# Mutating a minibinder at its interface with a bacterial kinase

The starting design is a helical minibinder of 69 residues that lies against a bacterial kinase. All structures and binding outcomes described here are computed rather than measured.

Target sequence: MKPRLYIFSGLPATGKSTLAKLLAQKISGAYLRIDTIEQGLRDLCSCDVQGEGYRLAYSIAADNLKSGIHVIADSCNPWVLTRNEWEHVAMENGADFINIEVVCSDAVEHQKRAQHRTNEIAGLTLPGWEDIQKRVYHPWHKEVIRVDTAGKRIQDSFDFLMRMIN

Starting binder: LSGIYTVREVRNMLWTLFMKLARLMQAIRNYISENPDDDPELHDILREIIRIAEEIQEDIVEWVNNHRQ

Computed backbone of the complex, before any changes:
Amino acid sequence: MKPRLYIFSGLPATGKSTLAKLLAQKISGAYLRIDTIEQGLRDLCSCDVQGEGYRLAYSIAADNLKSGIHVIADSCNPWVLTRNEWEHVAMENGADFINIEVVCSDAVEHQKRAQHRTNEIAGLTLPGWEDIQKRVYHPWHKEVIRVDTAGKRIQDSFDFLMRMIN
Amino acid sequence: LSGIYTVREVRNMLWTLFMKLARLMQAIRNYISENPDDDPELHDILREIIRIAEEIQEDIVEWVNNHRQ
């Protein structure tokens, strides 16, 4: 069976991580959360993290894909550089890939989610609403499945995602 | 002097440079957002610095794509 790399992208508080975890559970895939890796680097190595989380995640994803294990990559993925490298990881390790962008198109709803979010990773500082609004995020010029979570329950968004990836 | 560094070493250096440029651009975007009443000419200069940083990032992406290891 040919493994697949599911490449998630999106700003904080869009529902991205929730959808990524649901997918990983559904398909029994390896869930790679960049924030988890980067916080570990800060805590254990006193590292001023500048993209090392992606660099490590690419290697871990490659190992899993070579072993025939599906991988779900959960990150903001805001730059063309990181997006291109995810695709190369799949292609070089005998896998397909799917790009998935998660957005929340209702700004009021997105702001409320950002303000009421709870931290899932010990020690991680969640970005505030102003930080999210200012975040550099390259527009998508490639084929990408866009999942808009505005006005929807998470299960509805997940059902849409499952229809689009099958 | 092209023989001093391996392709992998150059890729690592360019990756680091890309991330520094991204950090610079973010700092400038934050400043503009936090200071809406500043002289418009200052904001124009800052946006030009962002454009230059973006151009350098594009060159880095092109090089990295063409030199895979």

The binder's first helix supplies most of the interface. Its W15, F18, M19 and A22 cover a patch that includes target Y58, W79 and L81. On either side, binder R11, R23 and E34 form salt bridges with target E85, D48 and K134, respectively. The second helix rests V61 and V64 on target L81, and binder R68 reaches target H88 and E92.

Each trial is compared with the parent, meaning the best design so far.

## Trial 1: N12L

How does the N12L variant compare with the parent in affinity?

Result: The two are predicted to be closely matched.

In the first helix, binder N12 hydrogen-bonds to target R55. Leucine only grazes that arginine, while binder W15 picks up contact with target Y54. The side-chain hydrogen bond appears dispensable, and the parent stays.

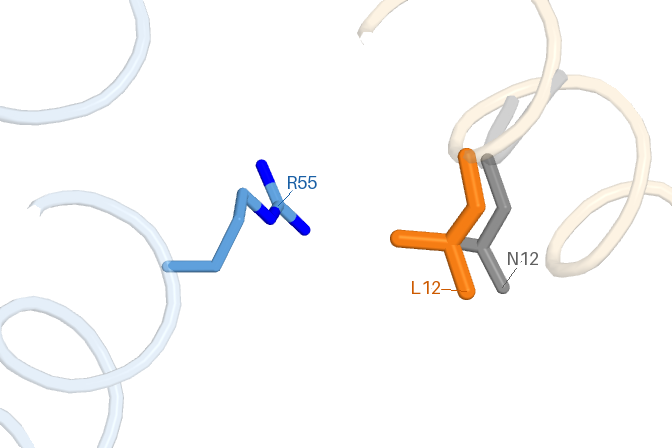
N12L beside target R55, with the old side chain gray, the new one orange and the target's residues blue. Only one of the repeated predictions is pictured each time, with dashes for its possible hydrogen bonds; the text goes by what most predictions agree on, which may be fewer bonds.

## Trial 2: W15H

Should the W15H variant bind worse than the parent?

Result: No, it is expected to bind better, and it becomes the parent.

Tryptophan, in the first helix, lies against target R55, Y58, L81, T82 and E85. Histidine keeps the packing on target R55 and L81 and hydrogen-bonds to target Y58. Elsewhere, binder K20 meets target Q50, and binder R68 loses its salt bridge to target E92. A smaller ring may suit this partly polar site better.

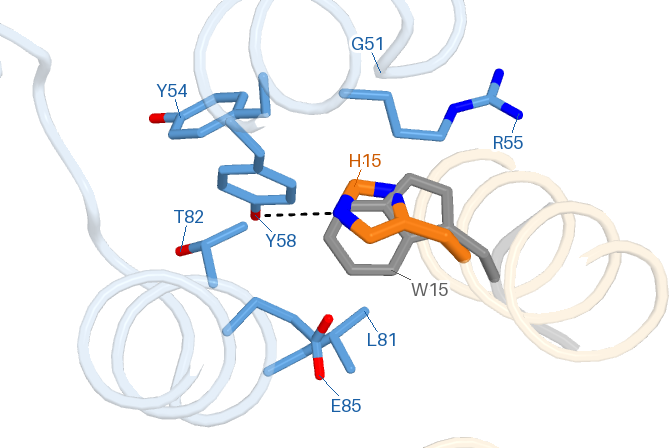
W15H among target R55, Y58, L81, T82 and E85.

## Trial 3: E34D

Say we put E34D into the binder: gain, loss or no real change?

Result: No real change in predicted binding.

Aspartate, though shorter, preserves the salt bridge from the first helix to target K134. It also sits near the like charge of target E130, with no evident net cost. The parent keeps E34.

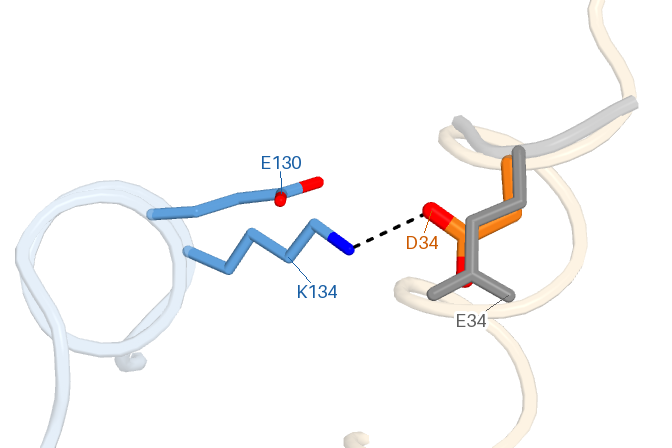
E34D with target E130 and K134.

## Trial 4: H15T

How should H15T rank against the parent?

Result: Far below it in computed binding.

Threonine still touches target L81 but gives up both the packing on target R55 and the hydrogen bond to target Y58. This short, branched side chain probably cannot span the site, so histidine stays.

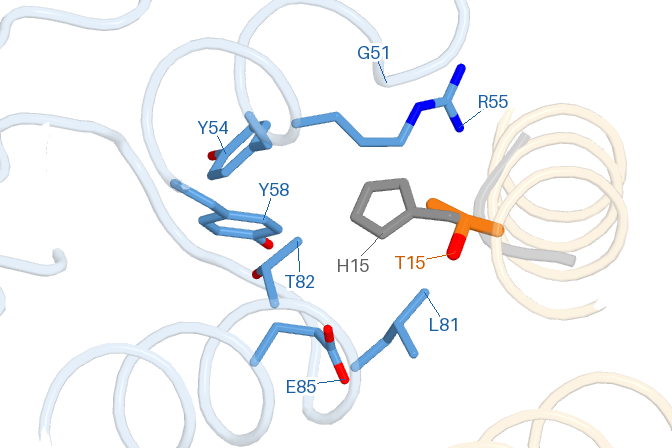
H15T with target R55, Y58 and L81.

## Trial 5: R23K

Is R23K a favourable change for binding?

Result: It is predicted to be neutral.

Lysine maintains the salt bridge from the first helix to target D48 and also leans on target Q50. Either positive side chain seems to serve, and the parent retains arginine.

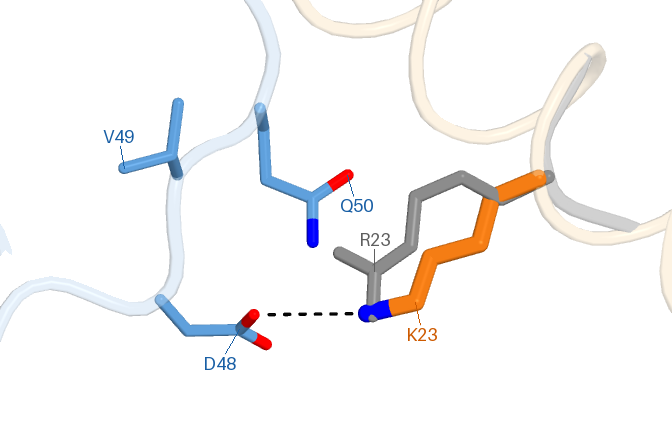
R23K near target D48, V49 and Q50.

## Trial 6: H15L

How does the affinity of the H15L variant compare with the parent's?

Result: It falls far short in the prediction and is set aside.

Histidine engages target R55, Y58 and L81. With leucine, the binder cannot be placed reliably, so there are no new contacts to explain the drop. Hydrophobic character alone seems insufficient here.

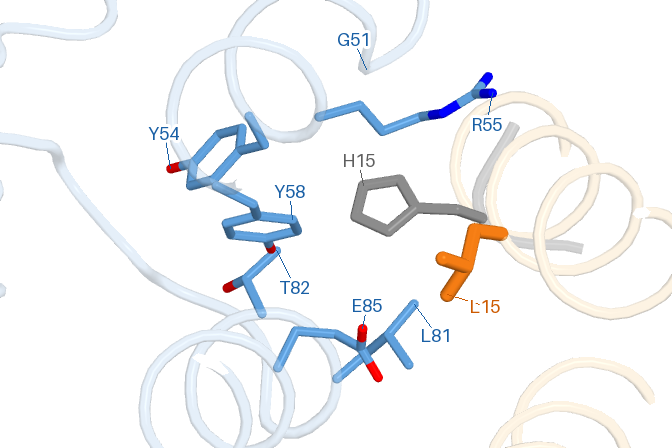
H15L shown with target R55, Y58 and L81.

## Trial 7: F18L

Would F18L leave the binder worse off than the parent?

Result: Yes, its modelled binding is far worse.

Binder F18, in the first helix, rests against target W79 and L81. The leucine variant yields no dependable model of the complex. A broad aromatic face may be needed against the tryptophan, though that is inferred from the parent alone. F18 stays.

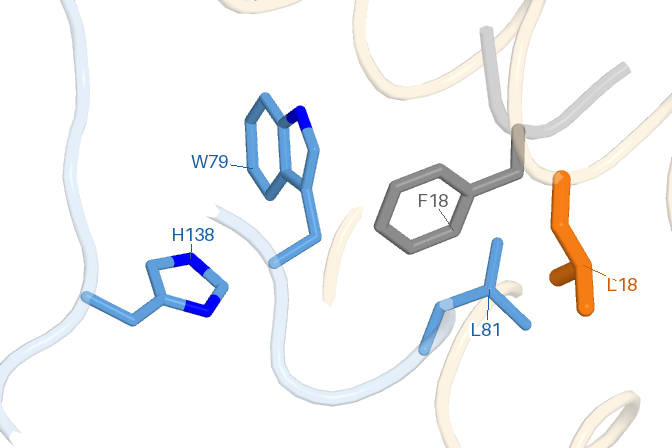
F18L with target W79, L81 and H138.

## Trial 8: V64P

Suppose the binder carries V64P: is that a gain, a loss or neither?

Result: A predicted loss, so valine remains.

Binder V64 touches target L81 from the second helix, whereas proline makes no lasting contact. Proline lacks the backbone NH that helices rely on, and it may shift the binder's fit. Binder Q26 loses its hydrogen bonds to the backbone of target K134 and V136, and binder K20 leaves target Q50. New contacts, including a salt bridge from binder R8 to target E92, apparently do not compensate.

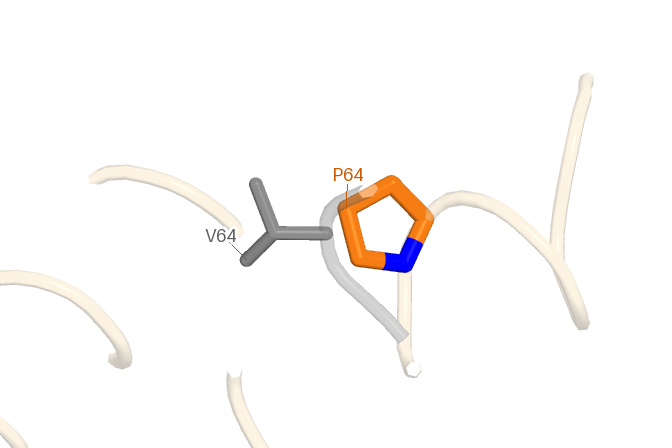
V64P with the old binder laid onto the new pose and no target residue close enough to draw.

## Trial 9: R23N

Where does R23N rank relative to the parent?

Result: Level with it in predicted binding.

Asparagine trades the salt bridge with target D48 for a hydrogen bond to target Q50. A positive charge therefore looks optional beside this target loop, at least when another polar contact replaces it. The parent is unchanged.

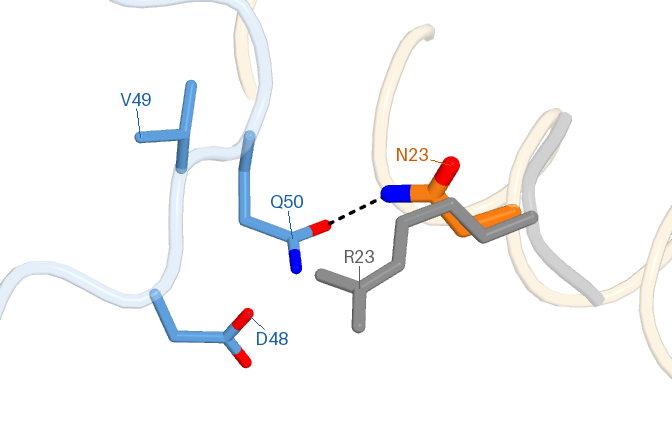
R23N beside target D48, V49 and Q50.

## Trial 10: R11E

Does R11E favour binding?

Result: No, it is computed to be unfavourable.

Binder R11, in the first helix, pairs with target E85. Glutamate finds no stable partner, and the hydrogen bond from binder H15 to target Y58 also disappears. Reversing the charge probably turns attraction into repulsion, and R11 is kept.

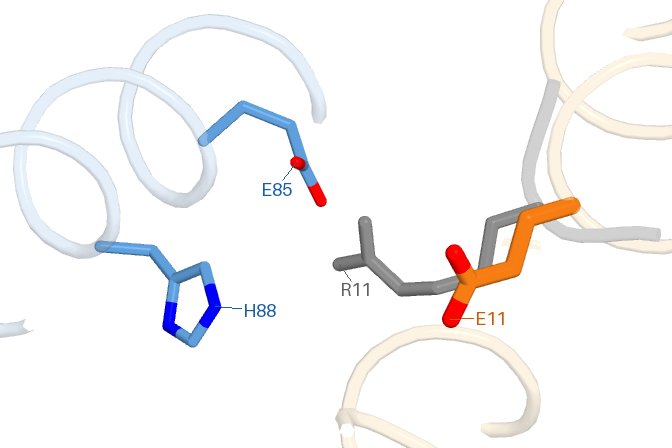
R11E with target E85 and H88.

## Trial 11: M19T

How does M19T measure up to the parent?

Result: Its predicted affinity falls short, and methionine stays.

From the first helix, binder M19 stretches across target Q50, G51 and W79. Threonine reaches only target Q50, touching it and hydrogen-bonding to its backbone. Among other shifts, binder H15 loses its bond to target Y58, while binder R68 regains its bridge to target E92. The long, flexible nonpolar chain seems worth more than the new polar contacts.

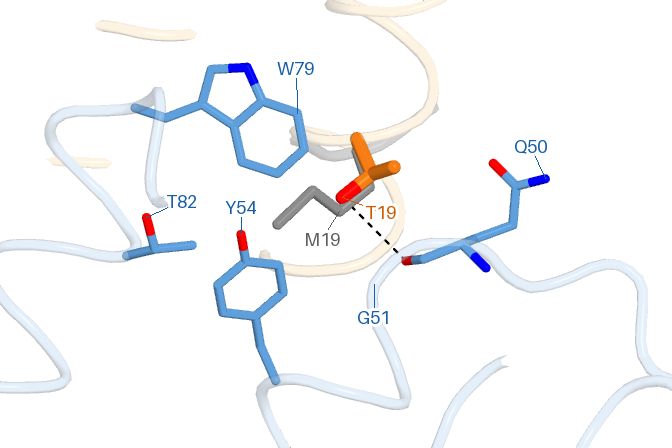
M19T among target Q50, G51 and W79.

## Trial 12: R68L

Should we expect weaker binding from R68L than from the parent?

Result: Yes, it is predicted to be weaker.

Binder R68, in the tail after the second helix, lies against target H88 and hydrogen-bonds to it. Leucine holds no steady contact, although others appear, such as binder R11 with target H88 and binder N65 with target N84. A purely nonpolar side chain may be a poor match for this polar edge. The mutation is dropped.

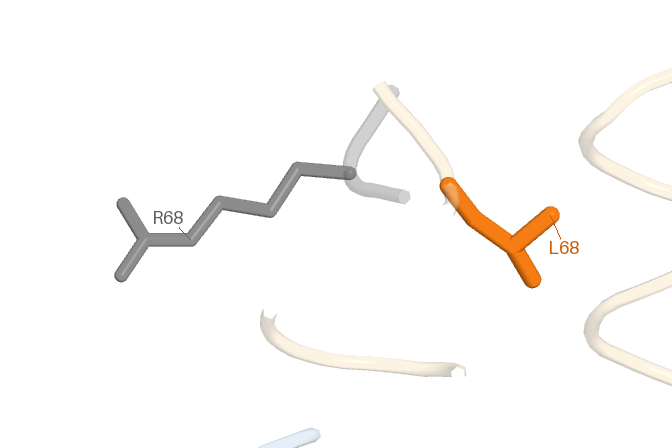
R68L with the old binder overlaid on the new pose and no target residue near enough to show.

## Trial 13: H15F

If we introduce H15F, does binding rise, fall or hold?

Result: It holds about steady in the prediction, and H15 stays.

Phenylalanine cannot make histidine's hydrogen bond to target Y58, but it packs widely, against target G51, Y54, R55, Y58, L81 and T82. The broader packing may offset the missing bond.

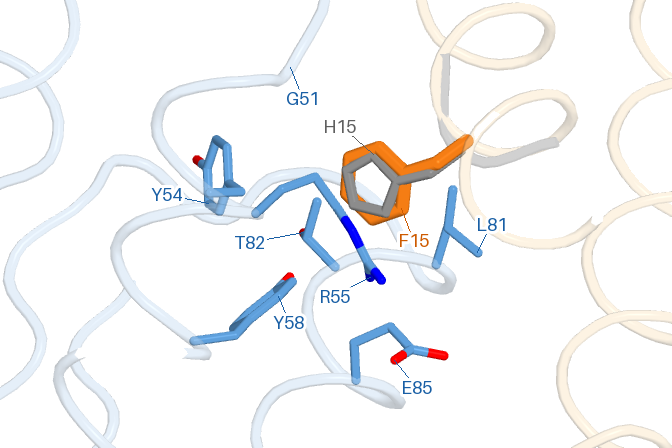
H15F among target G51, Y54, R55, Y58, L81 and T82.

## Trial 14: M25I

Where should M25I be placed against the parent?

Result: Above it in computed binding, making this the new parent.

Binder M25, in the first helix, has no consistent contact with the target, and isoleucine only brushes target V136. Two contacts seen in the starting design return: binder R29 hydrogen-bonds to the backbone of target K134, and binder N30 rests on that lysine. The benefit may be indirect, through how the helix sits.

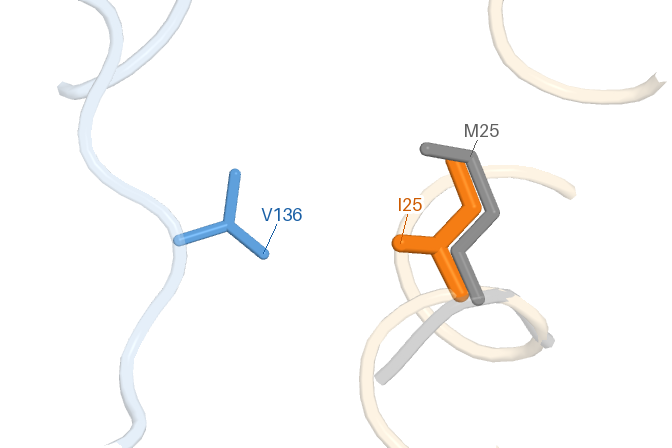
M25I near target V136.

## Trial 15: R29V

Is R29V a helpful mutation for binding?

Result: Yes, it is predicted to be favourable and is carried forward.

Arginine, in the first helix, hydrogen-bonds to the backbone of target K134 and lies against target V136. Valine just skims both. The contacts do not explain the improvement.

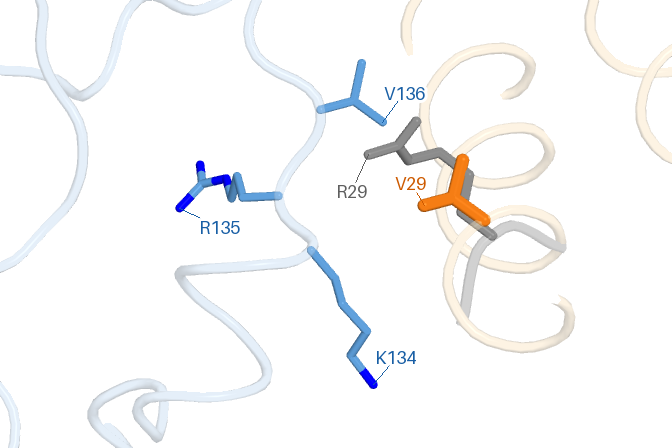
R29V with target K134, R135 and V136.

## Trial 16: R68T

How does R68T compare with the parent, which now carries W15H, M25I and R29V?

Result: Their modelled affinities are close.

Arginine in this parent simply rests on target H88, and threonine does the same. A small polar residue seems an adequate substitute, though R68 is retained.

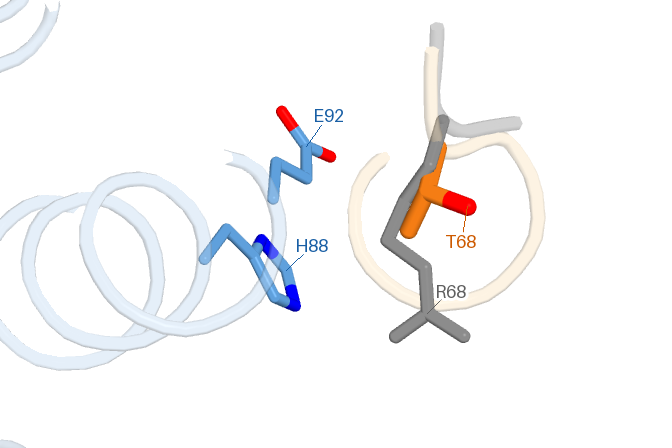
R68T beside target H88 and E92.

## Trial 17: R68S

Is R68S likely to bind worse than the parent?

Result: No, it is expected to bind about as well.

Serine gives up the contact with target H88 and only grazes target E92. Losing that packing alone is thus unlikely to explain leucine's result. Polarity may matter more, although leucine was tried in an earlier parent. Arginine again stays.

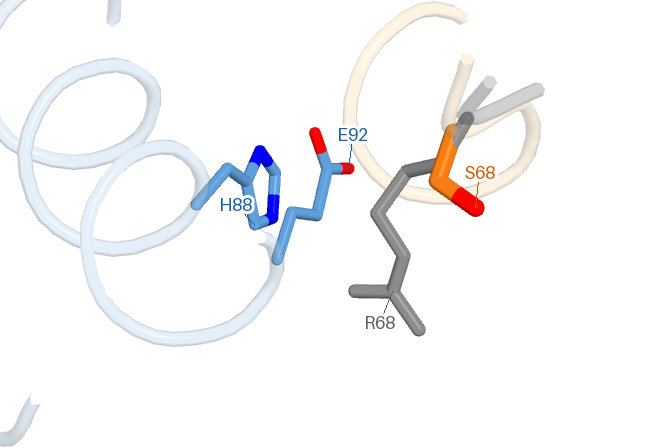
R68S beside target H88 and E92.

## Trial 18: A22V

Say we make A22V: gain, loss or no real change?

Result: A loss in predicted binding, so alanine remains.

Both side chains meet target W79 from the first helix, and the variant adds contact between binder R23 and target Q50. The contacts reveal no clear cause. Valine may crowd the tryptophan, or its branching may suit the helix less well at this spot.

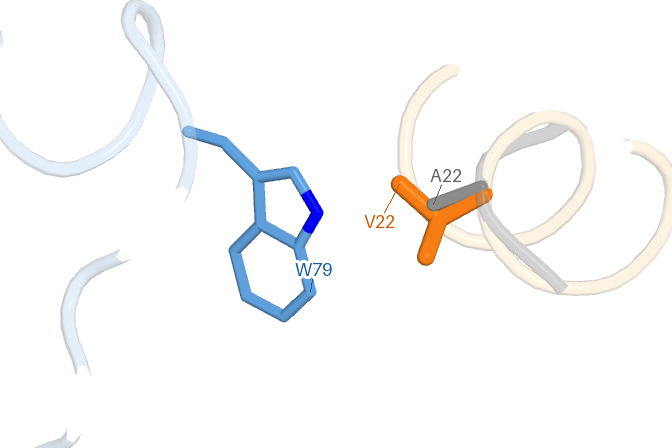
A22V against target W79.

## Trial 19: H15Q

How should H15Q be ranked against the parent?

Result: Level with it in predicted binding, and histidine is kept.

Glutamine preserves the packing on target R55 and L81 without bonding to target Y58, so that bond appears inessential. Histidine, phenylalanine and glutamine all end in a flat group of moderate size. That shape may fit better than branched threonine and leucine or bulky tryptophan.

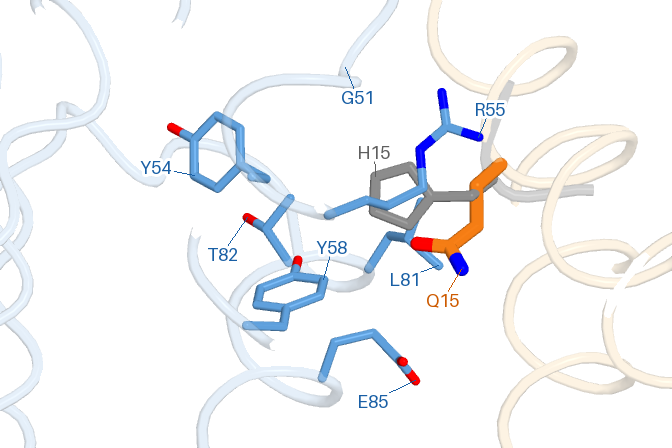
H15Q with target R55, Y58 and L81.

## The resulting design and what the target wants

The best design combines W15H, M25I and R29V. It is predicted to bind far better than the start, and its interface is modelled with confidence.

Final binder: LSGIYTVREVRNMLHTLFMKLARLIQAIVNYISENPDDDPELHDILREIIRIAEEIQEDIVEWVNNHRQ

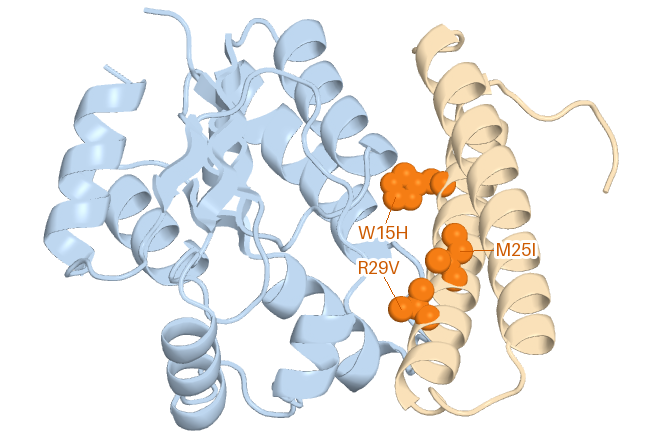
The whole final complex, with the target pale blue, the binder pale orange and the side chains changed by W15H, M25I and R29V as orange spheres.

The predictions favour a helix fitted closely to target W79 and L81, with an aromatic ring at binder position 18, a long nonpolar chain at 19 and a small alanine at 22. Binder position 15 does best with histidine, phenylalanine or glutamine, each reaching both target R55 and L81. Near target V136, they prefer isoleucine at binder position 25 and valine at 29, despite only light contact.

Around that core, they favour a positive charge at binder position 11, facing target E85. Binder positions 23, 34 and 68 accept the polar alternatives tried, and 12 tolerates leucine. The binder changes they count against most are threonine or leucine at 15 and leucine at 18. They also disfavour glutamate at 11, threonine at 19, valine at 22, proline at 64 and leucine at 68.